The target was a type II toxin-antitoxin system RelE/ParE family toxin from Motilimonas.

Target sequence: MNQEVRIEYTETFEQLTNNLISFMAHHMEEDKAIEKILATIEHFEDLVKENPLAAPLSLTLLDLGIKTLREYKYNGLRILYKIKEQEMTTIQCSVIISQRQDIERVLVDHCILYK

Starting nanobody, numbered sequentially along its chain: EVQLVESGGGLVQPGGSLRLSCAASGFTFGQLTIIGWVRRAPGKGEELVARVRAGYDFTYYADSVKGRFTISADISKNTAYLQMNSLRVEDTAVYYCARLVSASTDYDDFDIWGQGTLVTVSS

Structure prediction before any mutation:
């Protein structure tokens, strides 16, 4: 039975997508970086629409006292999301970064935790 | 209220062209928003004709329309488009704009639907 799920991307997520493209372009062609990012997002979408709880809570954010963000890791990338349960299940995605990036610095730089 | 509103349908001769528009209200296209066009001909099921992620050149087209139809999106205008060229009688259908939950090959994950616009291809 289909469970109705919505996936939303915050403005910050989209800004971080642009930053991630720039970061990865140091190591590969920009077209390849975009392709890898979109393929990872598609894999994420297919997983969480069937199982919103598929990824564990972010250990890094738990250490900072944030208990609602889950961390999906795939193909060298990380996606942070939370689940909002109202009339329907909404997967709200706020962060995408390389696993090589410092997640705490990214969160501070993009005003996710403080501003 | 969240809406997709189609326009641009009408009567056209075989070989002709039409451009469908899909304007969103109540939400804003982001780079990762997926907009698709689904058509339903009388007595037939639904067919995903085309889809696009609004901020990228990553598109899908049904084999029946490849080379003739072009999907695009303009984030600044909060609008998606379907340019339909070399129209054939079999393209006659109600065309619906829809937002997809995911870009998977399973076309069942639409979360917002427009009301549809009729395209009739006939002499």
């Amino acid at each position: 039975m289909n469970q109705e799920v919505r996936i939303e991307y915050t403005e910050t997520f989209e800004q971080l997508t642009n930053n991630l493209i720039s970061f990865m372009a140091h190591h590969m062609e920009e077209d390849k970086a975009i392709e890898k990012i979109l393929a990872t997002i598609e894999h994420f979408e297919d997983l969480v629409k069937e199982n919103p709880l598929a990824a564990p809570l972010s250990l890094t954010l738990l250490d900072l006292g944030i208990k609602t963000l889950r961390e999906y890791k795939y193909n060298g990338l990380r996606i942070l999301y939370k689940i909002k349960e109202q009339e329907m299940t909404t997967i709200q995605c706020s962060v995408i970064i390389s696993q090589r990036q410092d997640i705490e610095r990214v969160l501070v730089d993009h005003c996710i935790l403080y501003k | 209220e969240v809406q997709l509103v189609e326009s641009g349908g009408g009567l056209v001769q075989p070989g002709g062209s039409l451009r469908l528009s899909c304007a969103a209200s109540g939400f804003t296209f982001g780079q990762l928003t997926i907009i698709g066009w689904v058509r339903r001909a009388p007595g037939k099921g639904e067919e995903l004709v085309a889809r696009v992620r609004a901020g990228y050149d990553f598109t899908y087209y049904a084999d029946s329309v490849k080379g003739r139809f072009t999907i695009s999106a303009d984030i600044s205008k909060n609008t998606a488009y379907l340019q339909m060229n070399s129209l054939r009688v079999e393209d006659t259908a109600v065309y619906y704009c829809a937002r997809l939950v995911s870009a998977s090959t399973d076309y069942d994950d639409f979360d917002i639907w427009g009301q549809g616009t009729l395209v009739t291809v006939s002499s």

All structures and outcomes here were predicted by computation, and none was checked by experiment.

## Variant 1

We began with Gly30→Lys, Gln31→Glu, Arg53→Tyr and Arg99→Tyr in the binder. In the starting design, our first reference, Gly30 grazed target Glu14, Gln31 hydrogen-bonded to target Glu14 and Asn18, Arg53 formed a salt bridge with target Glu45, and Arg99 sat near the like-charged target Arg6.

Now, when it came to these substitutions, predicted binding got far worse. No reliable pose emerged. Losing the salt bridge and placing an acid beside target Glu14 may both have hurt.

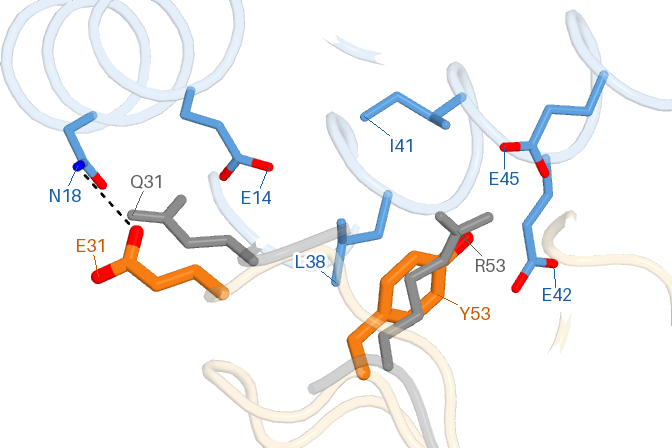
Arg53→Tyr and Gln31→Glu, with old side chains gray, new ones orange, and target residues including Glu14, Asn18 and Glu45 blue. These views use one predicted model apiece and draw its polar contacts as dashes; the text follows the consensus of the predictions, so the two can differ.

## Variant 2

Next came Gly30→Asp, Ile34→Arg, Arg53→Lys and Arg99→Tyr. The binder's Ile34 had only brushed target Glu45, the partner of Arg53.

For the modelled complex, this was a strongly affinity-reducing change. The binder's placement became uncertain. Lysine preserved the charge at 53, so that charge alone apparently could not hold this combination together.

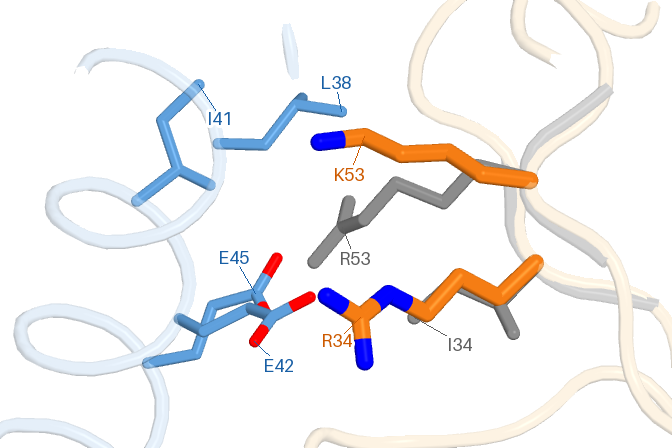
Arg53→Lys and Ile34→Arg, overlaid on the reference pose near target Glu42 and Glu45.

## Variant 3

This variant combined Leu32→Val, Tyr56→Phe, Phe58→Tyr and Asp111→Ala. Leu32 had nestled against target Tyr9, Phe13 and Ile41, both aromatics lay on target Ile34 and Leu38, and Asp111 paired with target Arg6.

The flag on this set was a large predicted affinity loss. No dependable arrangement appeared, perhaps because the shorter valine underfilled a hydrophobic patch while alanine removed a salt bridge.

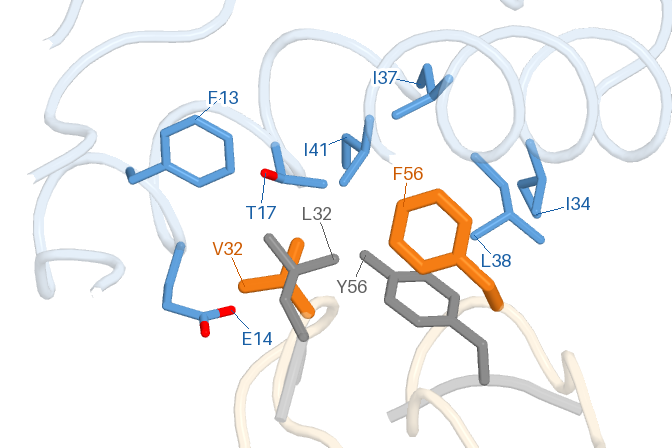
Leu32→Val and Tyr56→Phe near target Phe13, Ile34, Leu38 and Ile41.

## Variant 4

Here we had Gln31→Trp and Phe58→His. Gln31 had engaged target Glu14 and Asn18, while Phe58, in CDR2, rested on target Ile34, Glu35 and Leu38.

If I had to sum up the prediction in a word, it'd be better, and this became the reference. Trp31 kept the backbone hydrogen bond to target Glu14. His58 stayed on target Leu38 and hydrogen-bonded to Glu35, so a polar ring may have suited that partly acidic helix. Binder Arg53 also gained packing against target Leu38, and Tyr56 against target Asn18 and Ile21. Neither substitution could be credited alone.

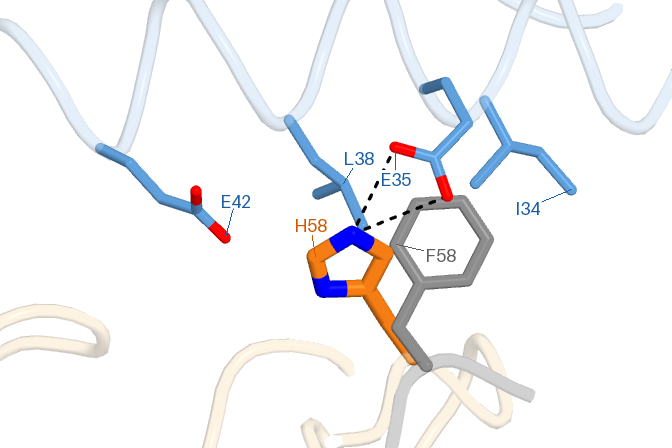
Phe58→His near target Ile34, Glu35, Leu38 and Glu42.

## Variant 5

With Trp31 and His58 carried forward, the substitutions were Ile34→Trp, Arg53→Lys and Ser104→Thr. Arg53 had contacted target Leu38 and Glu45, whereas binder Ile34 and Ser104 only skimmed the surface.

What these did to computed binding was weaken it greatly, leaving the pose unresolved. Possibly lysine could not reproduce arginine's reach and hydrogen bonding, although binder position 34 had again changed alongside it.

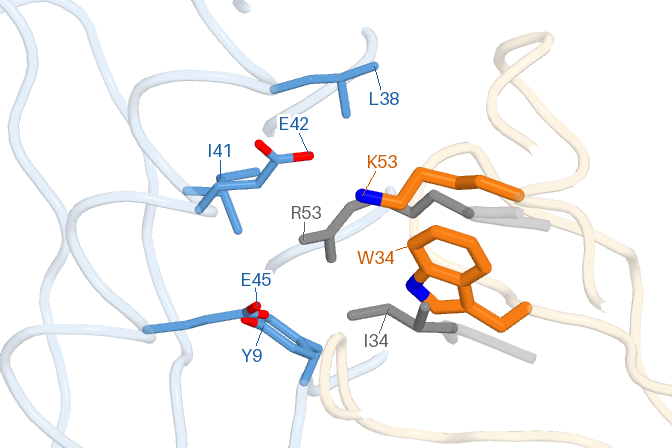
Arg53→Lys and Ile34→Trp near target Leu38, Ile41 and Glu45.

## Variant 6

The binder was altered by Leu32→Phe, Arg53→Phe, Arg99→Lys and Val101→Tyr. The old residues had sat, respectively, by target Phe13, Glu45, Arg6 and Ile7.

Its predicted grip was thereby loosened severely, and it could not be placed with confidence. Crowding at 32 and the missing charge at 53 were plausible causes.

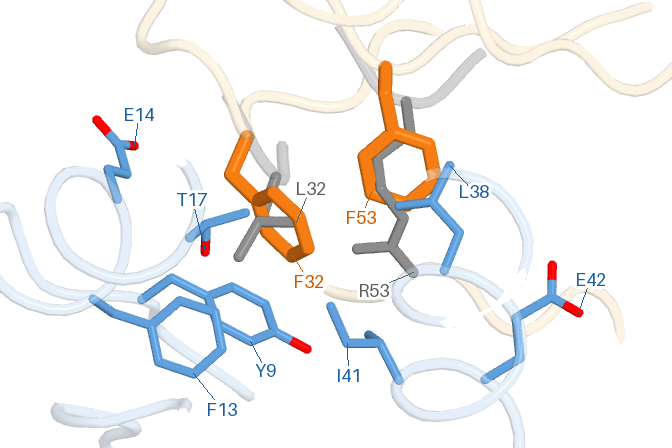
Leu32→Phe and Arg53→Phe near target Tyr9, Phe13, Leu38 and Ile41.

## Variant 7

Then came Gly30→Met, His58→Lys and Val101→Tyr. Gly30 had lightly touched target Glu14, His58 hydrogen-bonded to target Glu35, and Val101 leaned on target Ile7.

When it came to this trio, modelled binding got much worse. Without a trustworthy pose, there were no contacts to explain why.

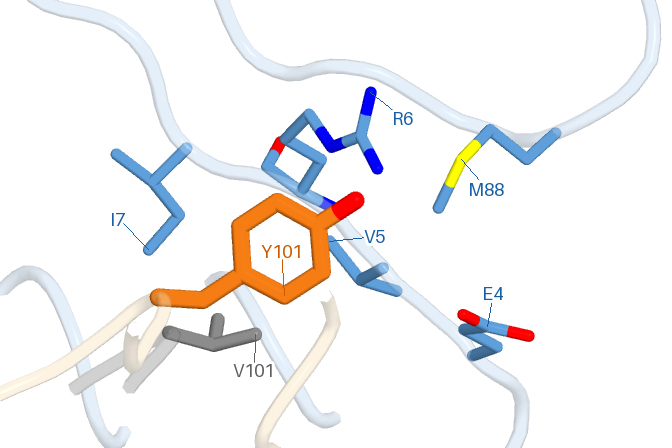
Val101→Tyr, overlaid on the reference pose near target Val5, Arg6 and Ile7.

## Variant 8

This one carried Leu32→Trp, Val101→Arg, Thr105→Val and Asp111→Tyr. Leu32 had occupied the hydrophobic patch, Val101 and Asp111 met the target strand at Ile7 and Arg6, and Thr105 had no lasting partner.

In the prediction, this was a sharply affinity-reducing variant, with no settled pose. Tryptophan may have been too bulky at 32, and tyrosine could not replace the salt bridge at 111.

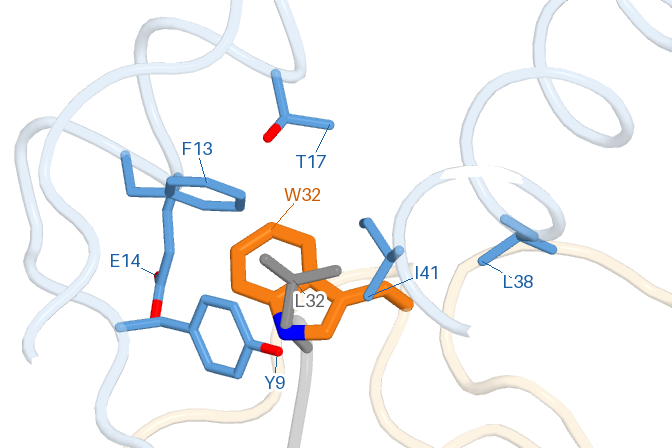
Leu32→Trp near target Tyr9, Phe13 and Ile41.

## Variant 9

The substitutions were Arg53→Tyr, Tyr56→Asn and Arg99→Trp. Tyr56 had spanned two target helices, touching Asn18, Ile21, Ile34 and Leu38. The arginines lay by target Glu45 and Arg6.

The flag here was a possible affinity loss, predicted to be large. The binder found no clear position, perhaps because it had given up both a salt bridge and a broad packing surface.

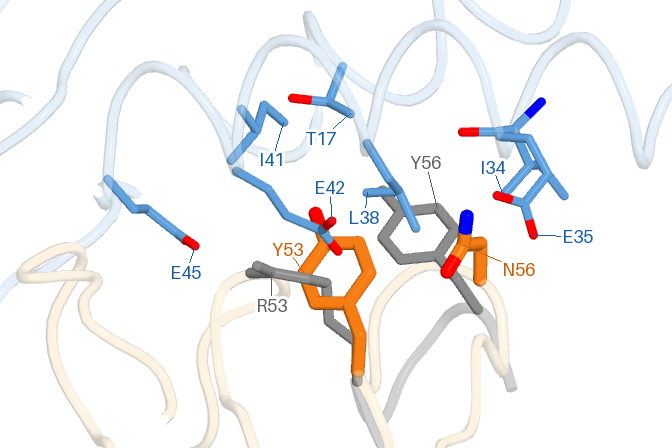
Tyr56→Asn and Arg53→Tyr, overlaid on the reference pose near target Ile34, Leu38 and Glu45.

## Variant 10

This variant paired His58→Lys with Ala103→Gly. His58 had contacted target Glu35 and Leu38, while Ala103 rested on target Glu42 and made a backbone hydrogen bond to Glu45.

In a word, predicted binding was worse, and by a long way. The pose was too uncertain to read. In this background, losing histidine's hydrogen bond or making CDR3 more flexible may have been costly.

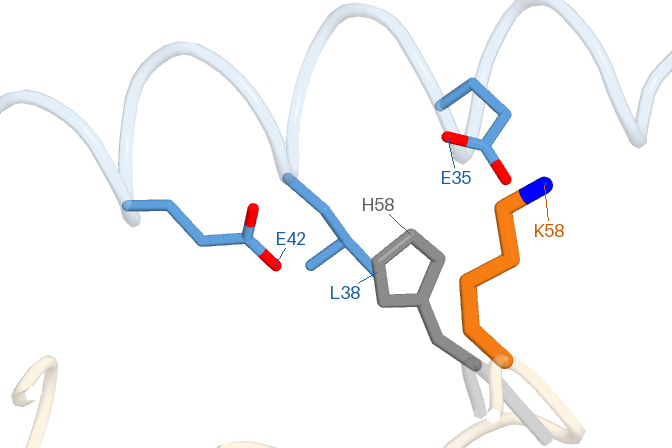
His58→Lys, overlaid on the reference pose near target Glu35, Leu38 and Glu42.

## Variant 11

Next were Gly30→Lys, Leu32→Tyr and Tyr56→Met. Gly30 and Leu32 had both bordered target Glu14, with Leu32 reaching into the hydrophobic patch, and Tyr56 had bridged the helices.

What this did to expected binding was weaken it drastically. No convincing complex formed. A larger, more polar residue at 32 and the loss of the ring at 56 could each have spoiled packing.

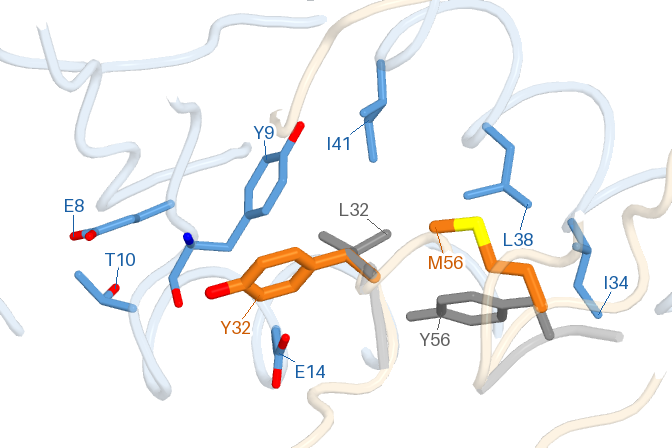
Tyr56→Met and Leu32→Tyr, overlaid on the reference pose near target Tyr9, Leu38 and Ile41.

## Variant 12

The binder was altered by Gly30→Ala, Tyr56→Phe, Arg99→Phe and Thr105→Asn. Of the old residues, only Tyr56 had extensive contacts, including a hydrogen bond to target Asn18.

Its computed grip was thereby loosened. In a different pose, Phe56 kept target Ile34 and Leu38 but lost Asn18 and Ile21. Ala30 and Phe99 made no steady contact, and Asn105 gained a backbone hydrogen bond to target Lys49, which apparently did not compensate.

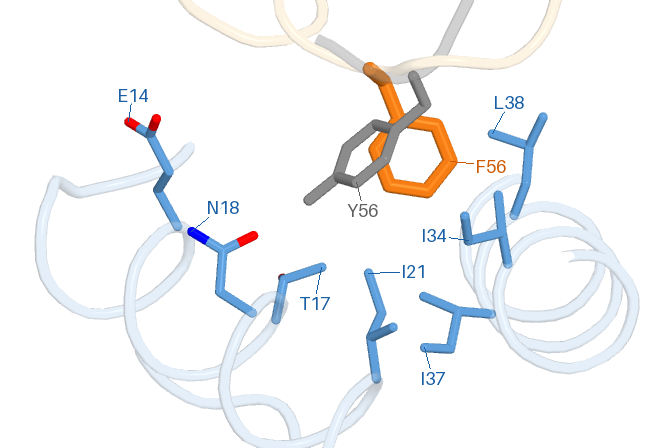
Tyr56→Phe near target Asn18, Ile21, Ile34 and Leu38.

## Variant 13

Here we had Trp31→Glu, Ser102→Gly and Thr105→Pro. Trp31's backbone had bonded to target Glu14, Ser102 touched target Glu45 and hydrogen-bonded to Lys49, and Thr105 was free.

Now, for this combination, predicted binding got far worse. Glu31 kept the backbone bond, but Gly102 scarcely reached the target and Pro105 remained unengaged. Binder Tyr56 lost target Asn18, and Arg53 lost target Leu38. Thinner packing, perhaps with repulsion between Glu31 and target Glu14, seemed the likely cause.

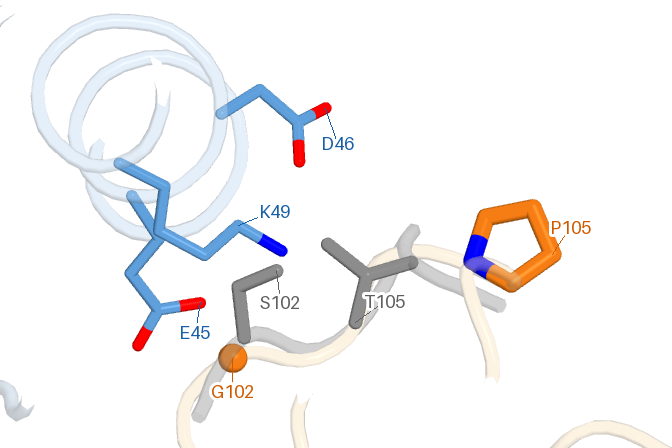
Ser102→Gly and Thr105→Pro near target Glu45, Asp46 and Lys49.

## Variant 14

This variant brought Leu32→Ser, Arg99→Glu, Ser104→Asn and Thr105→Tyr. Leu32 had filled its patch, Arg99 neighboured target Arg6, Ser104 grazed target Asp46 and Lys49, and Thr105 had no partner.

For the modelled complex, it was a heavily affinity-reducing change, yielding no credible pose. Any benefit from reversing the charge at 99 may have been outweighed by losing leucine's hydrophobic bulk.

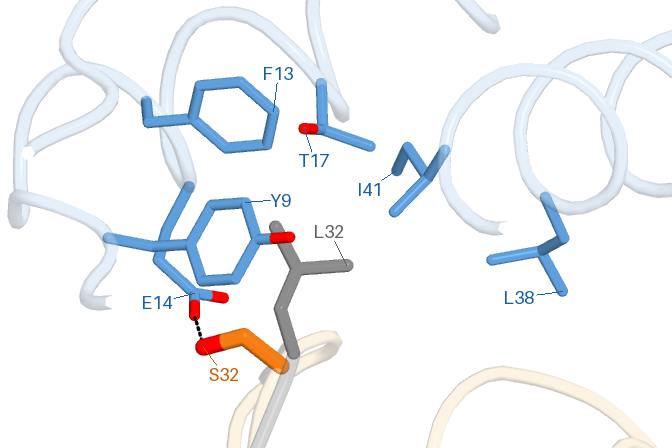
Leu32→Ser near target Tyr9, Phe13 and Ile41.

## Variant 15

Then came Tyr56→Phe, Ser102→Val and Thr105→Phe. Tyr56 and Ser102 had hydrogen-bonded to target Asn18 and Lys49, respectively, while Thr105 made no stable contact.

The flag on these was a predicted affinity gain, and all three entered the reference. The pose shifted. Phe56 lay against target Ile34, Ile37, Leu38 and Ile41, while Trp31 gained target Thr17, Ile21 and a hydrogen bond to Asn18. Binder His58 traded target Glu35 for Glu42, and Arg53 left target Leu38.

In CDR3, Val102 and Ser104 made backbone-to-backbone hydrogen bonds with target Ile7 and Val5, and Phe105 touched target Glu4. Valine favors extended backbones, which may have encouraged this strand pairing. Since Phe56 had also appeared in a losing variant, the credit belonged to the combination.

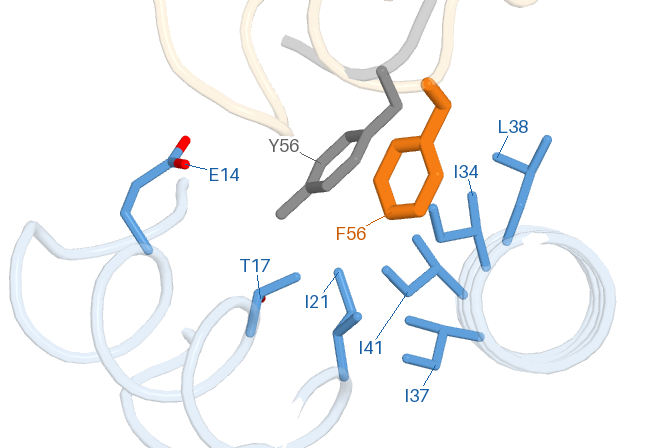
Tyr56→Phe near target Ile34, Ile37, Leu38 and Ile41.

## Variant 16

On that reference came Leu32→Asn, Ser104→Ile and Asp106→Thr. Leu32 had retained its patch, Ser104 bonded to the backbone of target Val5, and Asp106 lay near the like-charged target Glu50.

If I had to sum up the prediction, it'd be much worse. No secure pose remained. Asparagine probably suited the hydrophobic patch poorly, and isoleucine lacked serine's hydrogen-bonding hydroxyl.

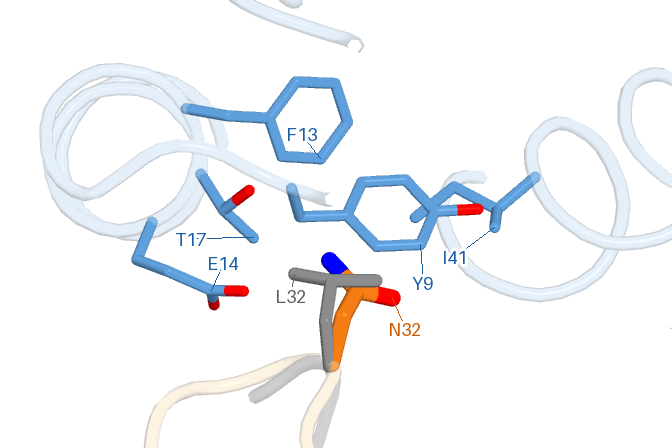
Leu32→Asn near target Tyr9, Phe13 and Ile41.

## Variant 17

The substitutions were His58→Lys, Val101→Tyr, Ala103→Gly and Asp109→Pro. His58 had contacted target Leu38 and Glu42, Val101 rested on target Arg6, and Ala103 made only glancing contacts. Asp109 paired with target Arg6 but sat near the acidic Glu4.

What these did to predicted binding was strengthen it, making this the reference. Lys58 kept target Leu38 and formed a salt bridge with Glu42. Tyr101 stayed on target Arg6, Gly103 remained peripheral, and Pro109 made no steady contact, while binder Asp111 took over the Arg6 bridge.

Better charge pairing may have helped. Three of these substitutions had appeared in variants 7 and 10, so their value probably depended on the shifted pose or their companions.

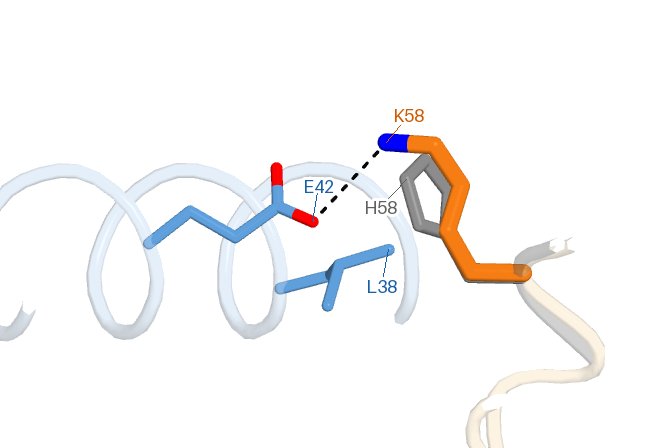
His58→Lys near target Leu38 and Glu42.

## Variant 18

The binder was altered by Trp31→Gln and Phe56→Met. Trp31 had covered target Thr17, Asn18, Ile21 and Ile34, and Phe56 the hydrophobic helix face around target Leu38.

Its modelled grip was thereby loosened greatly. Gln31 touched only target Ile21, and Met56 only target Leu38. Glutamine had been the starting residue, but this pose seemed to rely on one or both broad rings.

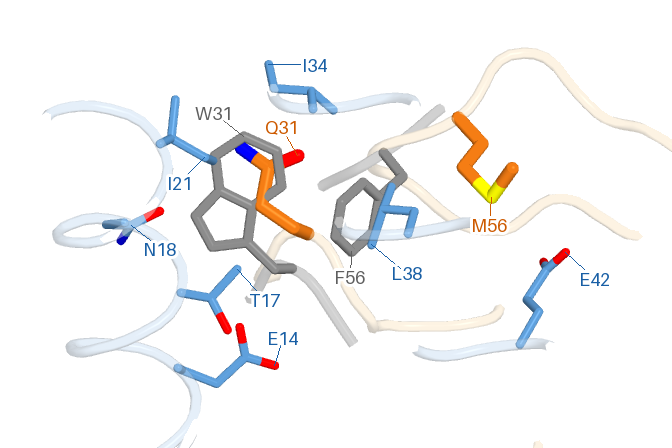
Trp31→Gln and Phe56→Met near target Asn18, Ile21, Ile34 and Leu38.

## Variant 19

This variant combined Phe56→Ser, Val102→Arg, Ser104→Tyr and Asp111→Gln. Phe56 had lain on the helix face, while the others held the target strand at Ile7, Val5 and Arg6, respectively.

When it came to this set, computed binding got far worse. No pose could be trusted, plausibly because helix and strand contacts were disturbed together.

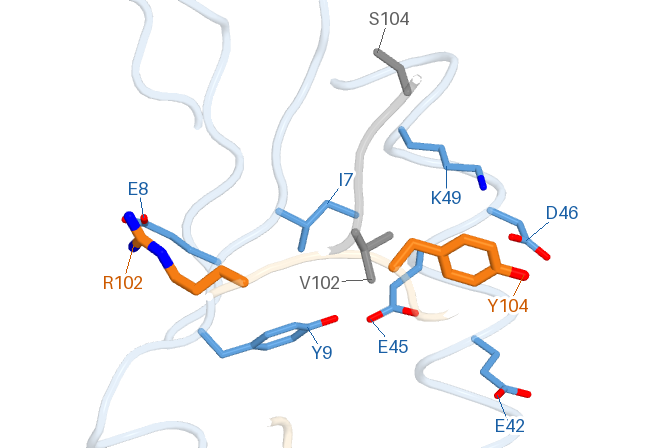
Ser104→Tyr and Val102→Arg, overlaid on the reference pose near target Ile7, Glu45 and Lys49.

## What the predictions favored

The best design was variant 17, predicted to bind far better than the start. It carried Gln31→Trp, Tyr56→Phe, Phe58→Lys, Val101→Tyr, Ser102→Val, Ala103→Gly, Thr105→Phe and Asp109→Pro.

Its sequence: EVQLVESGGGLVQPGGSLRLSCAASGFTFGWLTIIGWVRRAPGKGEELVARVRAGFDKTYYADSVKGRFTISADISKNTAYLQMNSLRVEDTAVYYCARLYVGSFDYDPFDIWGQGTLVTVSS

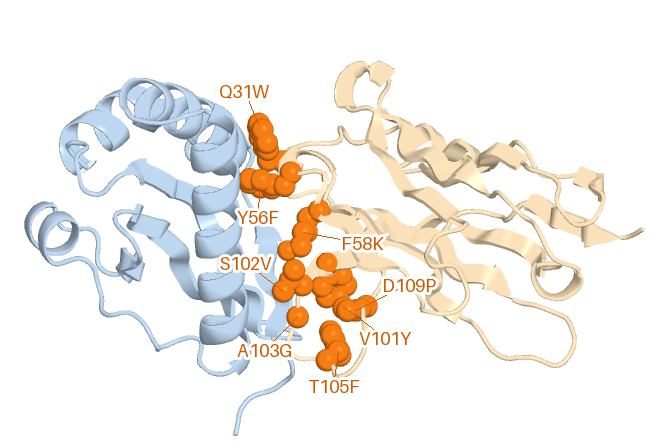
The final complex, with the target pale blue, the binder pale orange, and side chains differing from the start as orange spheres.

Because substitutions always came in groups, the preferences at single positions remained inferences. Against the target's helices, the predictions favored tryptophan at binder position 31, leucine at 32 and phenylalanine at 56. Beside that hydrophobic core, they favored positive charges, with Arg53 meeting target Glu45 and Lys58 meeting target Glu42.

Along the target's strand, they favored a CDR3 that paired backbones through Val102 and Ser104, laid Tyr101 and Phe105 against target Arg6 and Glu4, and offered that arginine an acid at 111.

The changes to avoid were replacing Leu32 or Arg53, since every variant that did either fared far worse in the predictions, as did every one that removed the ring at 56 or the acid at 111.